# Fitting a nanobody to a DUF721 domain-containing protein

How can a binder cover greasy isoleucine and methionine side chains while accommodating the glutamate, lysine and arginine beside them? That is the problem posed by this mostly helical site on a DUF721 domain-containing protein from a Desulfobacteraceae bacterium.

Target sequence, possibly a single domain: MQDKRSKNSESVHIGEVLHTLILSCRKETHTELDIIRRIWNSALNATVTANAQPAALKESILLVTVKSSTVTHQLRFQLFDIMKKINTEMGHDRISEIKLKTGTF

Starting nanobody: QVQLVESGGGLVQAGDSLRLSCAASGRTDDIFWAGWFRQAPGKERERVASILVPISSTDYADSVKGRFTISRDNAKRTLYLQMNTLKPEDTAVYYCAAKYMFEPPYWGQGTQVTVSS

This is the structural model for those sequences.
């Protein structure tokens, strides 16, 4: 069972009475892949993100799982632009290639 | 809106060290990325070092790897650049930058670093 600590924000008060629980809800560990997924989902439209998602990061190669051939064609026109946007947000040339792999998620 | 002020620049000799500081004020929550850039006379501004704030991942330009170290102190809202083994080619105006996701960077005014032979 995952720890879901998004609850109980209503118990925080002005002048703040700190309980040990309150501060933990914003300190989740994030991987680079999680950061890249956030950029991906924010930069591409819902049709693409519903059918194509980053699945793994191997060195500088981003592996993206694609559900359908229709989205694959549309995505290929955007690969350079989304890679550029990812690298801009990462602050350096983190990704050099995006590989598409058919699969489920 | 974040405001950034650099300090710690100066004139040094090759082989010396300097530590630059960038004090942040205003809206410092939600900064996604922070870093140092430099611009030598007649050249384009180039990235020197950066930190991806949510995961504290750092990256460096090849020309400074092993010599420069970026770090930050969240309590003081300050970004640092430790510059060791300085070379004349490191001479530039150094700029601190910070950005929120999908926004252009905010810049400091810059601090001059000059490295003589």
């Amino acid at each position: 069972m995952q720890d879901k600590r998004s609850k109980n924000s209503e118990s925080v008060h002005i002048g703040e009475v700190l309980h040990t629980l309150i501060l933990s809800c914003r300190k989740e560990t994030h991987t680079e892949l999680d950061i890249i997924r956030r950029i991906w989902n924010s930069a591409l439209n819902a049709t693409v993100t519903a059918n194509a998602q980053p699945a793994a990061l191997k060195e500088s190669i981003l592996l993206v799982t694609v559900k359908s051939s229709t989205v694959t064609h549309q995505l290929r026109f955007q690969l350079f632009d989304i890679m550029k946007k990812i690298n801009t947000e990462m602050g350096h040339d983190r990704i050099s290639e995006i590989k598409l792999k058919t699969g489920t998620f | 809106q974040v405001q950034l002020v650099e300090s710690g620049g100066g004139l040094v000799q090759a082989g010396d060290s300097l530590r630059l500081s960038c004090a942040a004020s205003g809206r410092t929550d939600d900064i996604f990325w922070a870093g140092w850039f430099r611009q030598a006379p007649g050249k384009e501004r180039e990235r020197v070092a950066s930190i991806l704030v949510p995961i504290s991942s750092t990256d460096y330009a090849d020309s400074v790897k092993g010599r420069f170290t970026i770090s930050r102190d969240n309590a003081k809202r300050t970004l640092y650049l430790q510059m060791n083994t300085l070379k004349p080619e490191d001479t530039a105006v150094y700029y601190c930058a910070a950005k929120y996701m999908f926004e252009p960077p905010y810049w400091g005014q810059g601090t001059q670093v000059t490295v003589s032979s």

Nothing here is measured: structures and binding effects alike are computed. Numbering is sequential along each chain and follows no antibody scheme. Each mutant is built from and compared with the reference, the best design so far. All edits are in the binder, whose binding loops are CDR1, CDR2 and CDR3.

## L52Y and F102Y

What do tyrosines do in CDR2 and CDR3? Computed binding drops sharply. In the reference, Leu52 touches target Ile35 and Met90, while binder Phe102 meets target Ile39, Ser42 and Glu89. The mutant cannot be placed reliably, and neither edit can be blamed alone.

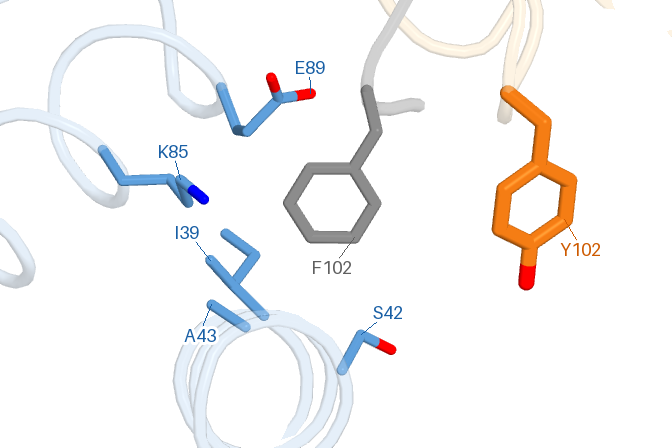
F102Y overlaid on the reference pose, with the old side chain gray, the new orange, and target residues including Ile39 and Glu89 blue. The close-ups each come from a single predicted structure, whose polar contacts are dashed; the text counts only contacts that most of the models share.

## W33Q and M101Y

What if CDR1 loses an aromatic side chain and CDR3 gains one? Predicted binding holds level, and the reference stays. Gln33 keeps tryptophan's hydrogen bond to the target's Met90 backbone and adds one to its Glu89 backbone. Binder Tyr101 keeps target Arg38 but loses Ile39, and some CDR2 packing disappears, so the changes may cancel.

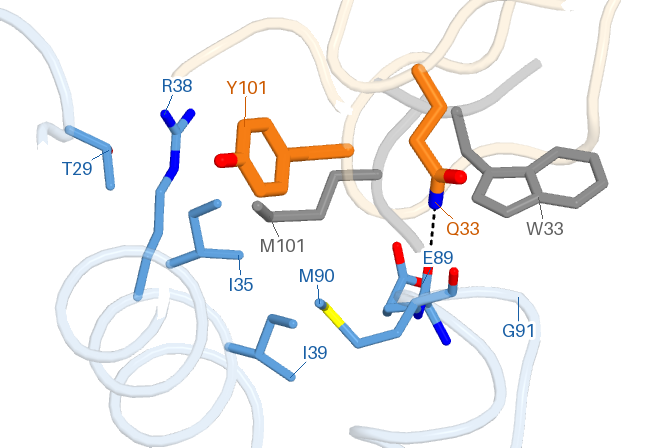
W33Q and M101Y near target Arg38, Ile39, Glu89 and Met90.

## F102H

Can histidine replace this CDR3 phenylalanine? The mutant is predicted to bind worse. Phe102 lies against target Ile39, Ser42 and Glu89, but histidine yields no dependable pose, leaving the cause unclear.

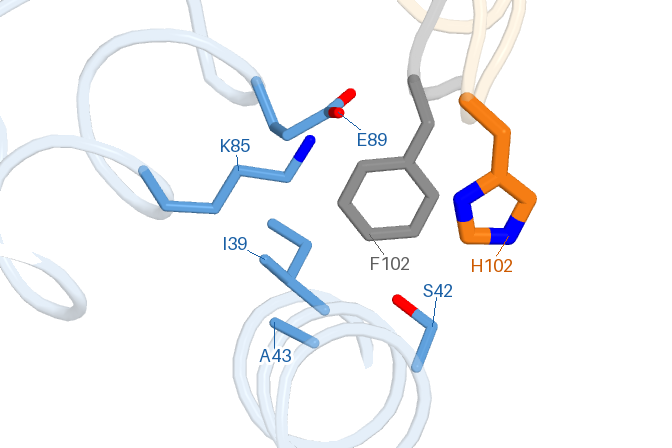
F102H beside target Ile39, Ser42 and Glu89.

## F32P

How does proline fare in CDR1? It brings a large predicted loss. Phe32 rests on target Ile35 and Glu89, whereas the mutant's placement is uncertain. Proline removes the aromatic ring and constrains the backbone, and either could matter.

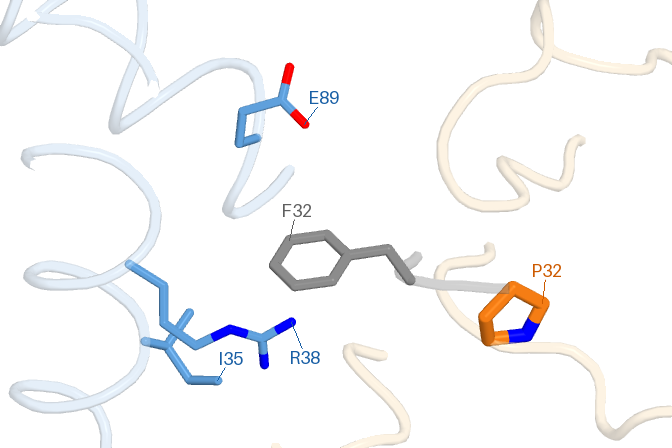
F32P overlaid on the reference pose, near target Ile35, Arg38 and Glu89.

## L52K

Does lysine suit this CDR2 position? The modelled interface deteriorates severely, with no trustworthy pose. Leu52 contacts target Ile35 and Met90, nonpolar partners that probably cannot compensate a charge for losing its surrounding water.

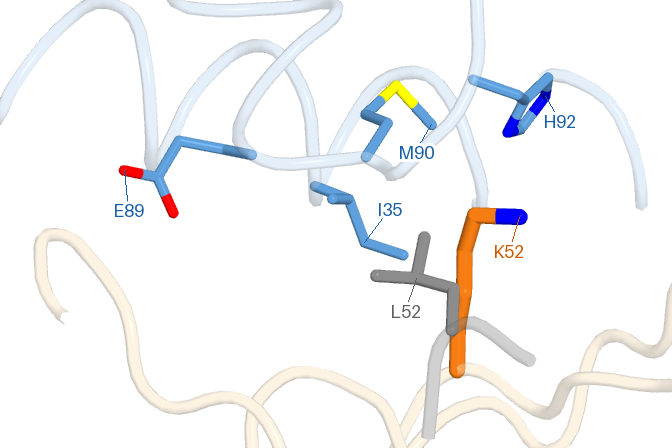
L52K beside target Ile35 and Met90.

## L52A and F102V

What happens when both side chains shrink? Computed binding goes far down, and the complex is poorly defined. Alanine may fall short of target Ile35 and Met90, and valine of target Ile39 and Ser42, but their effects cannot be separated.

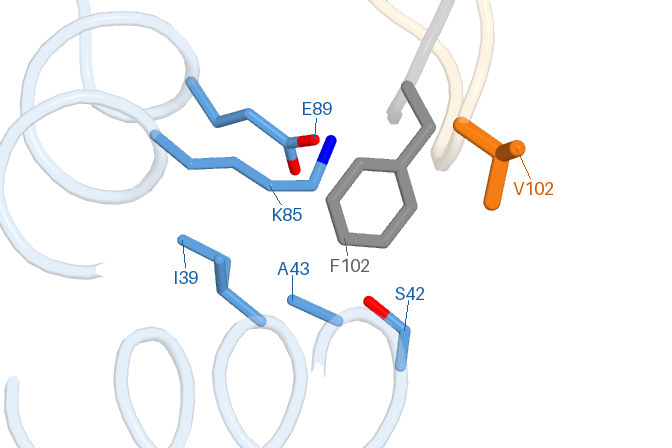
F102V near target Ile39, Ser42 and Glu89.

## M101N

Can asparagine stand in for methionine in CDR3? This mutant is predicted to bind much worse. Met101 lies against target Arg38 and Ile39. A short polar amide probably cannot supply that packing, although no reliable structure shows where it goes.

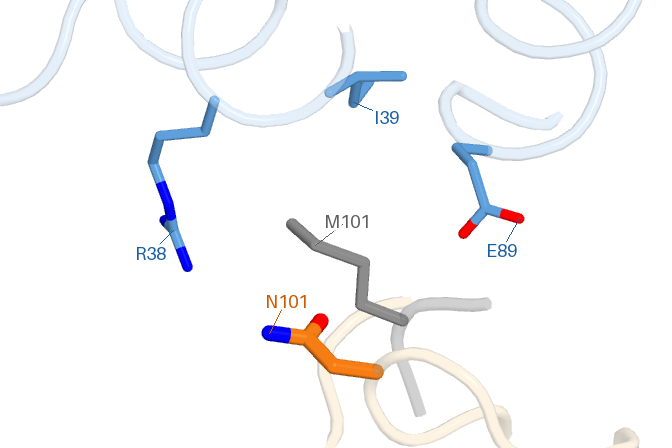
M101N overlaid on the reference pose, near target Arg38 and Ile39.

## F32W

What does a larger ring system do in CDR1? Computed binding rises sharply, and this mutant becomes the reference. Phe32 touches target Ile35 and Glu89, whereas tryptophan spans target Ile35, Arg38 and Ile39 and hydrogen-bonds to the Glu89 backbone. An indole offers both a broad face and an NH donor, which plausibly suits this mixed surface. The gain comes despite binder Trp33 losing its bond to target Met90, and binder Met101 leaving target Arg38.

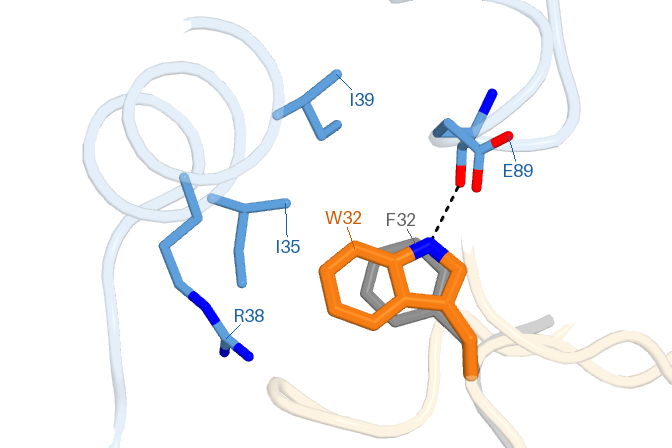
F32W among target Ile35, Arg38, Ile39 and Glu89.

## I55V and D59Y

How does CDR2 respond to valine and tyrosine? The result is a predicted loss. Val55 keeps target Ile35 but trades His30 and Glu32 for Thr31. Binder Tyr59 touches target His92, as aspartate does. Other contacts come and go, with no clear single cause.

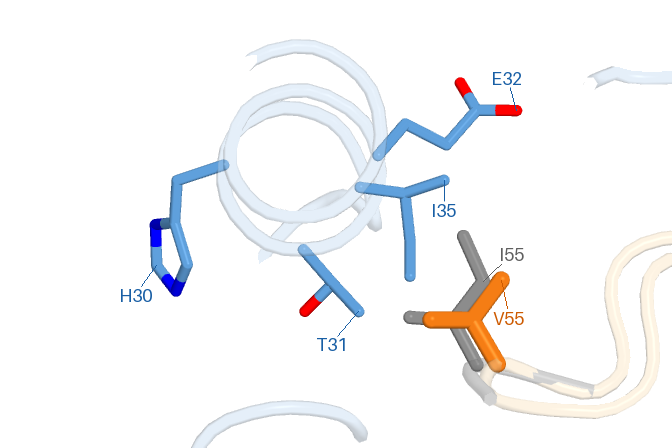
I55V near target His30, Thr31, Glu32 and Ile35.

## K99Q and F102H

What follows from glutamine and histidine in CDR3? The modelled interface deteriorates greatly, and no pose is convincing. Neutral glutamine cannot reproduce the salt bridge from binder Lys99 to target Glu89. F102H was already unfavorable alone, so both edits may contribute.

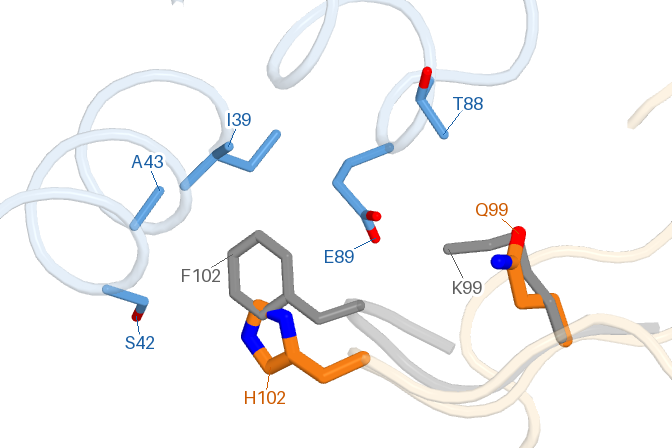
K99Q and F102H overlaid on the reference pose, near target Ile39, Ser42 and Glu89.

## F102I

Can a branched aliphatic side chain replace the ring? Computed binding goes down. Ile102 keeps its backbone hydrogen bond to target Glu89 and still touches target Ala43 and Glu89, but loses Ile39 and Ser42. Since both side chains are nonpolar, shape is a likely factor.

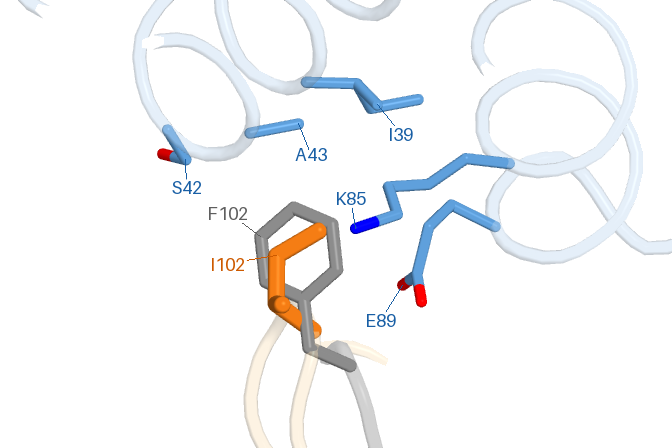
F102I beside target Ile39, Ser42, Ala43 and Glu89.

## S50K and F102L

What about lysine in CDR2 with leucine in CDR3? Together they give a large predicted loss. Lys50, like serine, only grazes target Gly91. Binder Leu102 keeps phenylalanine's contacts except target Ile39, and binder Asp59 leaves target His92. These modest shifts hardly explain so large a drop.

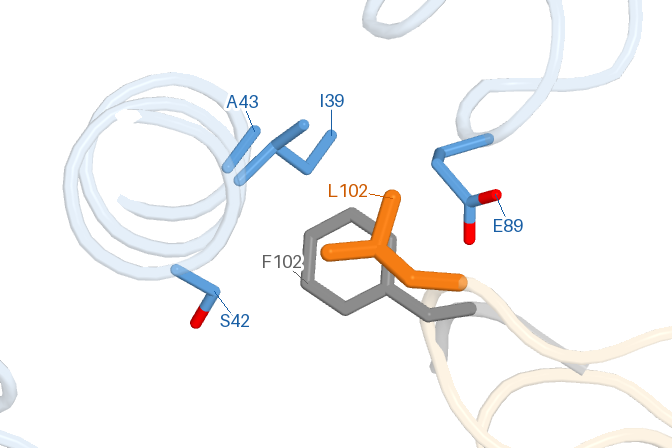
F102L near target Ile39, Ser42, Ala43 and Glu89.

## K99V

What if valine takes the CDR3 lysine's place? Predicted binding falls steeply, and the binder has no settled position. Valine cannot form lysine's salt bridge with target Glu89, so this single edit suggests that the charge pair matters.

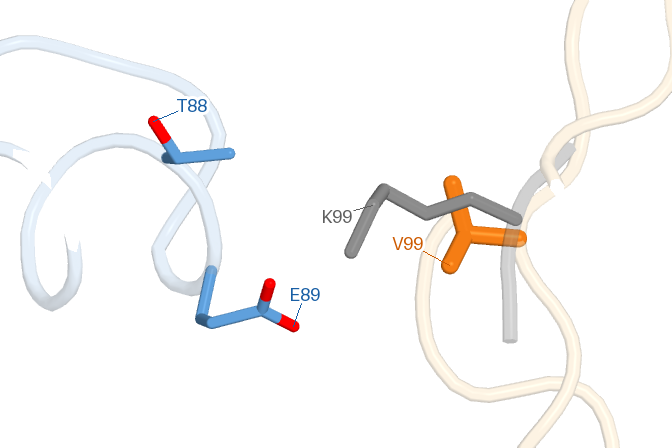
K99V overlaid on the reference pose, near target Thr88 and Glu89.

## S50N and F102L

How does asparagine in CDR2 pair with leucine in CDR3? The modelled interface improves, and both edits enter the reference. Asn50 brushes target Met90 and His92 as well as Gly91. Binder Leu102 again gives up target Ile39, while binder Met101 regains target Arg38. Only position 50 distinguishes this mutant from the S50K pairing, so a neutral amide apparently fits there better than a long cation. Leucine's own contribution remains unknown.

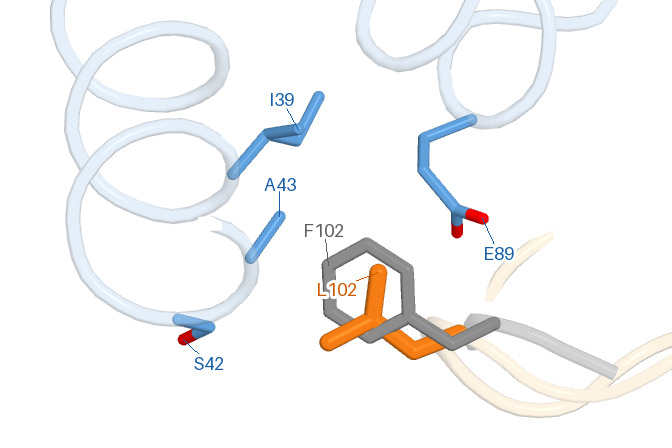
F102L with target Ile39, Ser42, Ala43 and Glu89.

## W33L and P105Y

What do leucine in CDR1 and tyrosine in CDR3 bring? The predicted gain is large, and both are carried forward. Trp33 rests only on target Gly91, whereas leucine also reaches target Glu89 and Met90. The binder's framework Arg47 recovers a hydrogen bond to the target's Gly91 backbone. Binder position 105 makes no lasting contact before or after, but could influence loop shape, so the credit belongs to the pair.

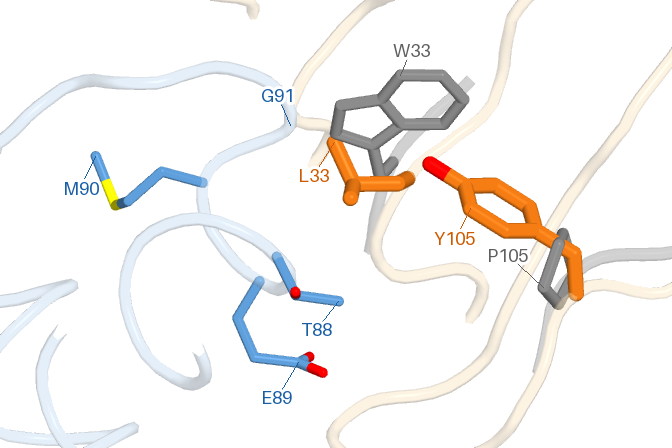
W33L and P105Y with target Glu89, Met90 and Gly91.

## L33V and L102Q

Can valine and glutamine replace these leucines? The mutant is predicted to bind worse. Val33 retains only target Gly91, and binder Arg47 loses its hydrogen bond. Binder Gln102 gains a bond to the target's Ala43 backbone but stops packing against its Lys85 and Glu89. Either edit could be responsible.

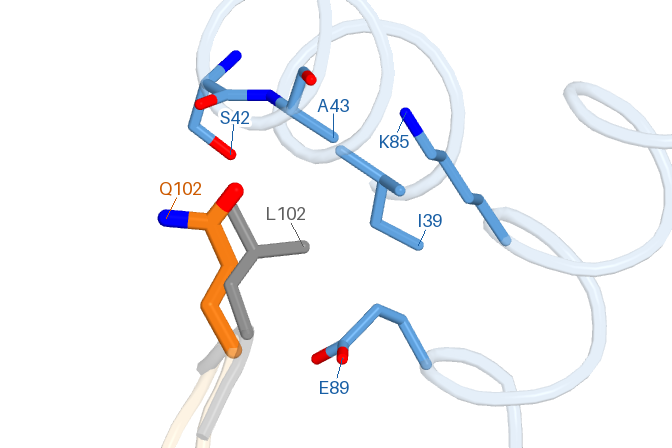
L102Q near target Ser42, Ala43, Lys85 and Glu89.

## I55V and L102S

What comes of shorter side chains in CDR2 and CDR3? Computed binding declines. Val55 keeps target Ile35 and adds Thr31. Binder Ser102 loses all of leucine's packing, retaining just the backbone bond to target Glu89. That may explain the decline, though I55V could contribute.

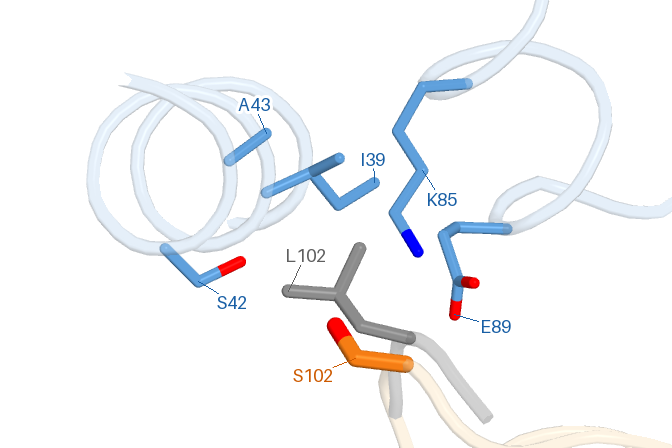
L102S beside target Ser42, Ala43, Lys85 and Glu89.

## L102N

How does an amide of roughly leucine's size fare? Computed binding is essentially unchanged, so the reference keeps leucine. Asn102 replaces packing against target Ser42, Ala43, Lys85 and Glu89 with hydrogen bonds to Ser42 and Lys85, and its backbone bond persists. Polar contacts seem able to compensate here.

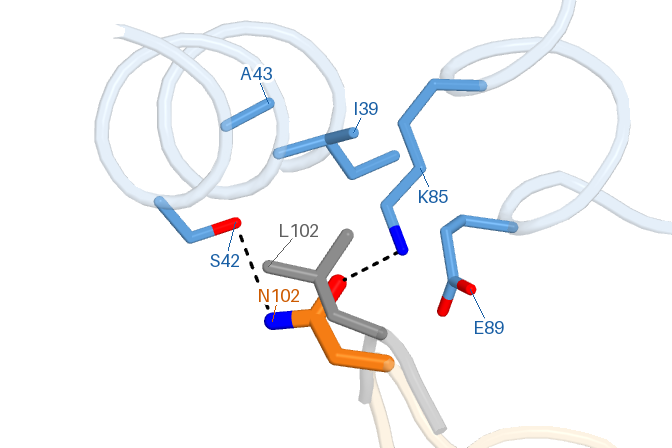
L102N among target Ser42, Ala43, Lys85 and Glu89.

## Y100H

What does histidine do in place of this CDR3 tyrosine? Predicted binding stays about the same, and the edit is not kept. Both side chains merely skim target Glu89, suggesting a minor role at the interface.

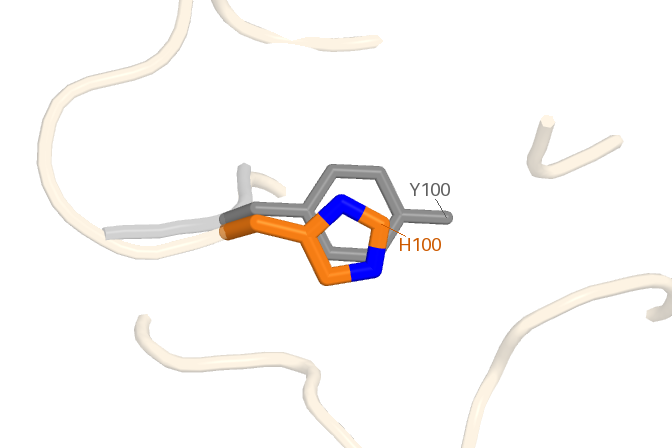
Y100H, with no target residue close enough to draw.

## What this target wants from a binder

The best design overall carries F32W, W33L, S50N, F102L and P105Y. It has a confidently modelled interface and is predicted to bind much better than the starting nanobody.

Final sequence: QVQLVESGGGLVQAGDSLRLSCAASGRTDDIWLAGWFRQAPGKERERVANILVPISSTDYADSVKGRFTISRDNAKRTLYLQMNTLKPEDTAVYYCAAKYMLEPYYWGQGTQVTVSS

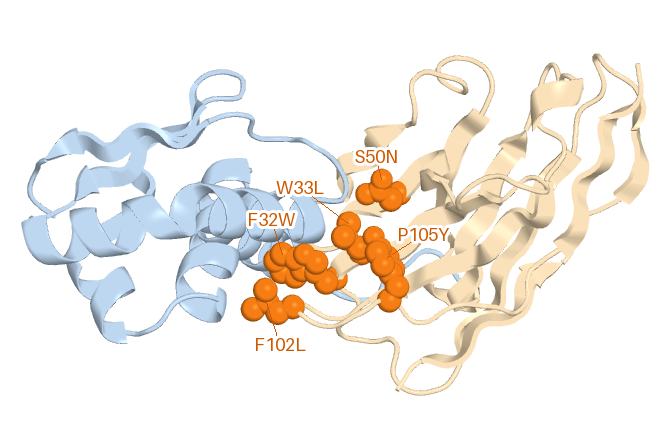
The final complex, with the target pale blue, the binder pale orange and side chains that differ from the start as orange spheres.

The predictions favor surrounding target Glu89 with a salt bridge from binder Lys99 and hydrogen bonds from binder Trp32 and the backbone at 102. They also favor nonpolar cover: binder Trp32, Pro54, Ile55 and Met101 over the target's Ile35 to Ile39 stretch, and binder Leu33 and Leu52 against target Met90. Binder Arg47, Asn50 and Asp59 meet the target loop at Gly91 and His92. In the binder, Leu33 is supported only together with Tyr105, and Asn50 with Leu102.

At binder position 102, fit appears to count for more than greasiness, since leucine's packing and asparagine's hydrogen bonds serve about equally, while histidine and isoleucine trail phenylalanine. Elsewhere in the binder, the predictions argue against lysine at 50 or 52, proline at 32, asparagine at 101 and replacing the lysine at 99.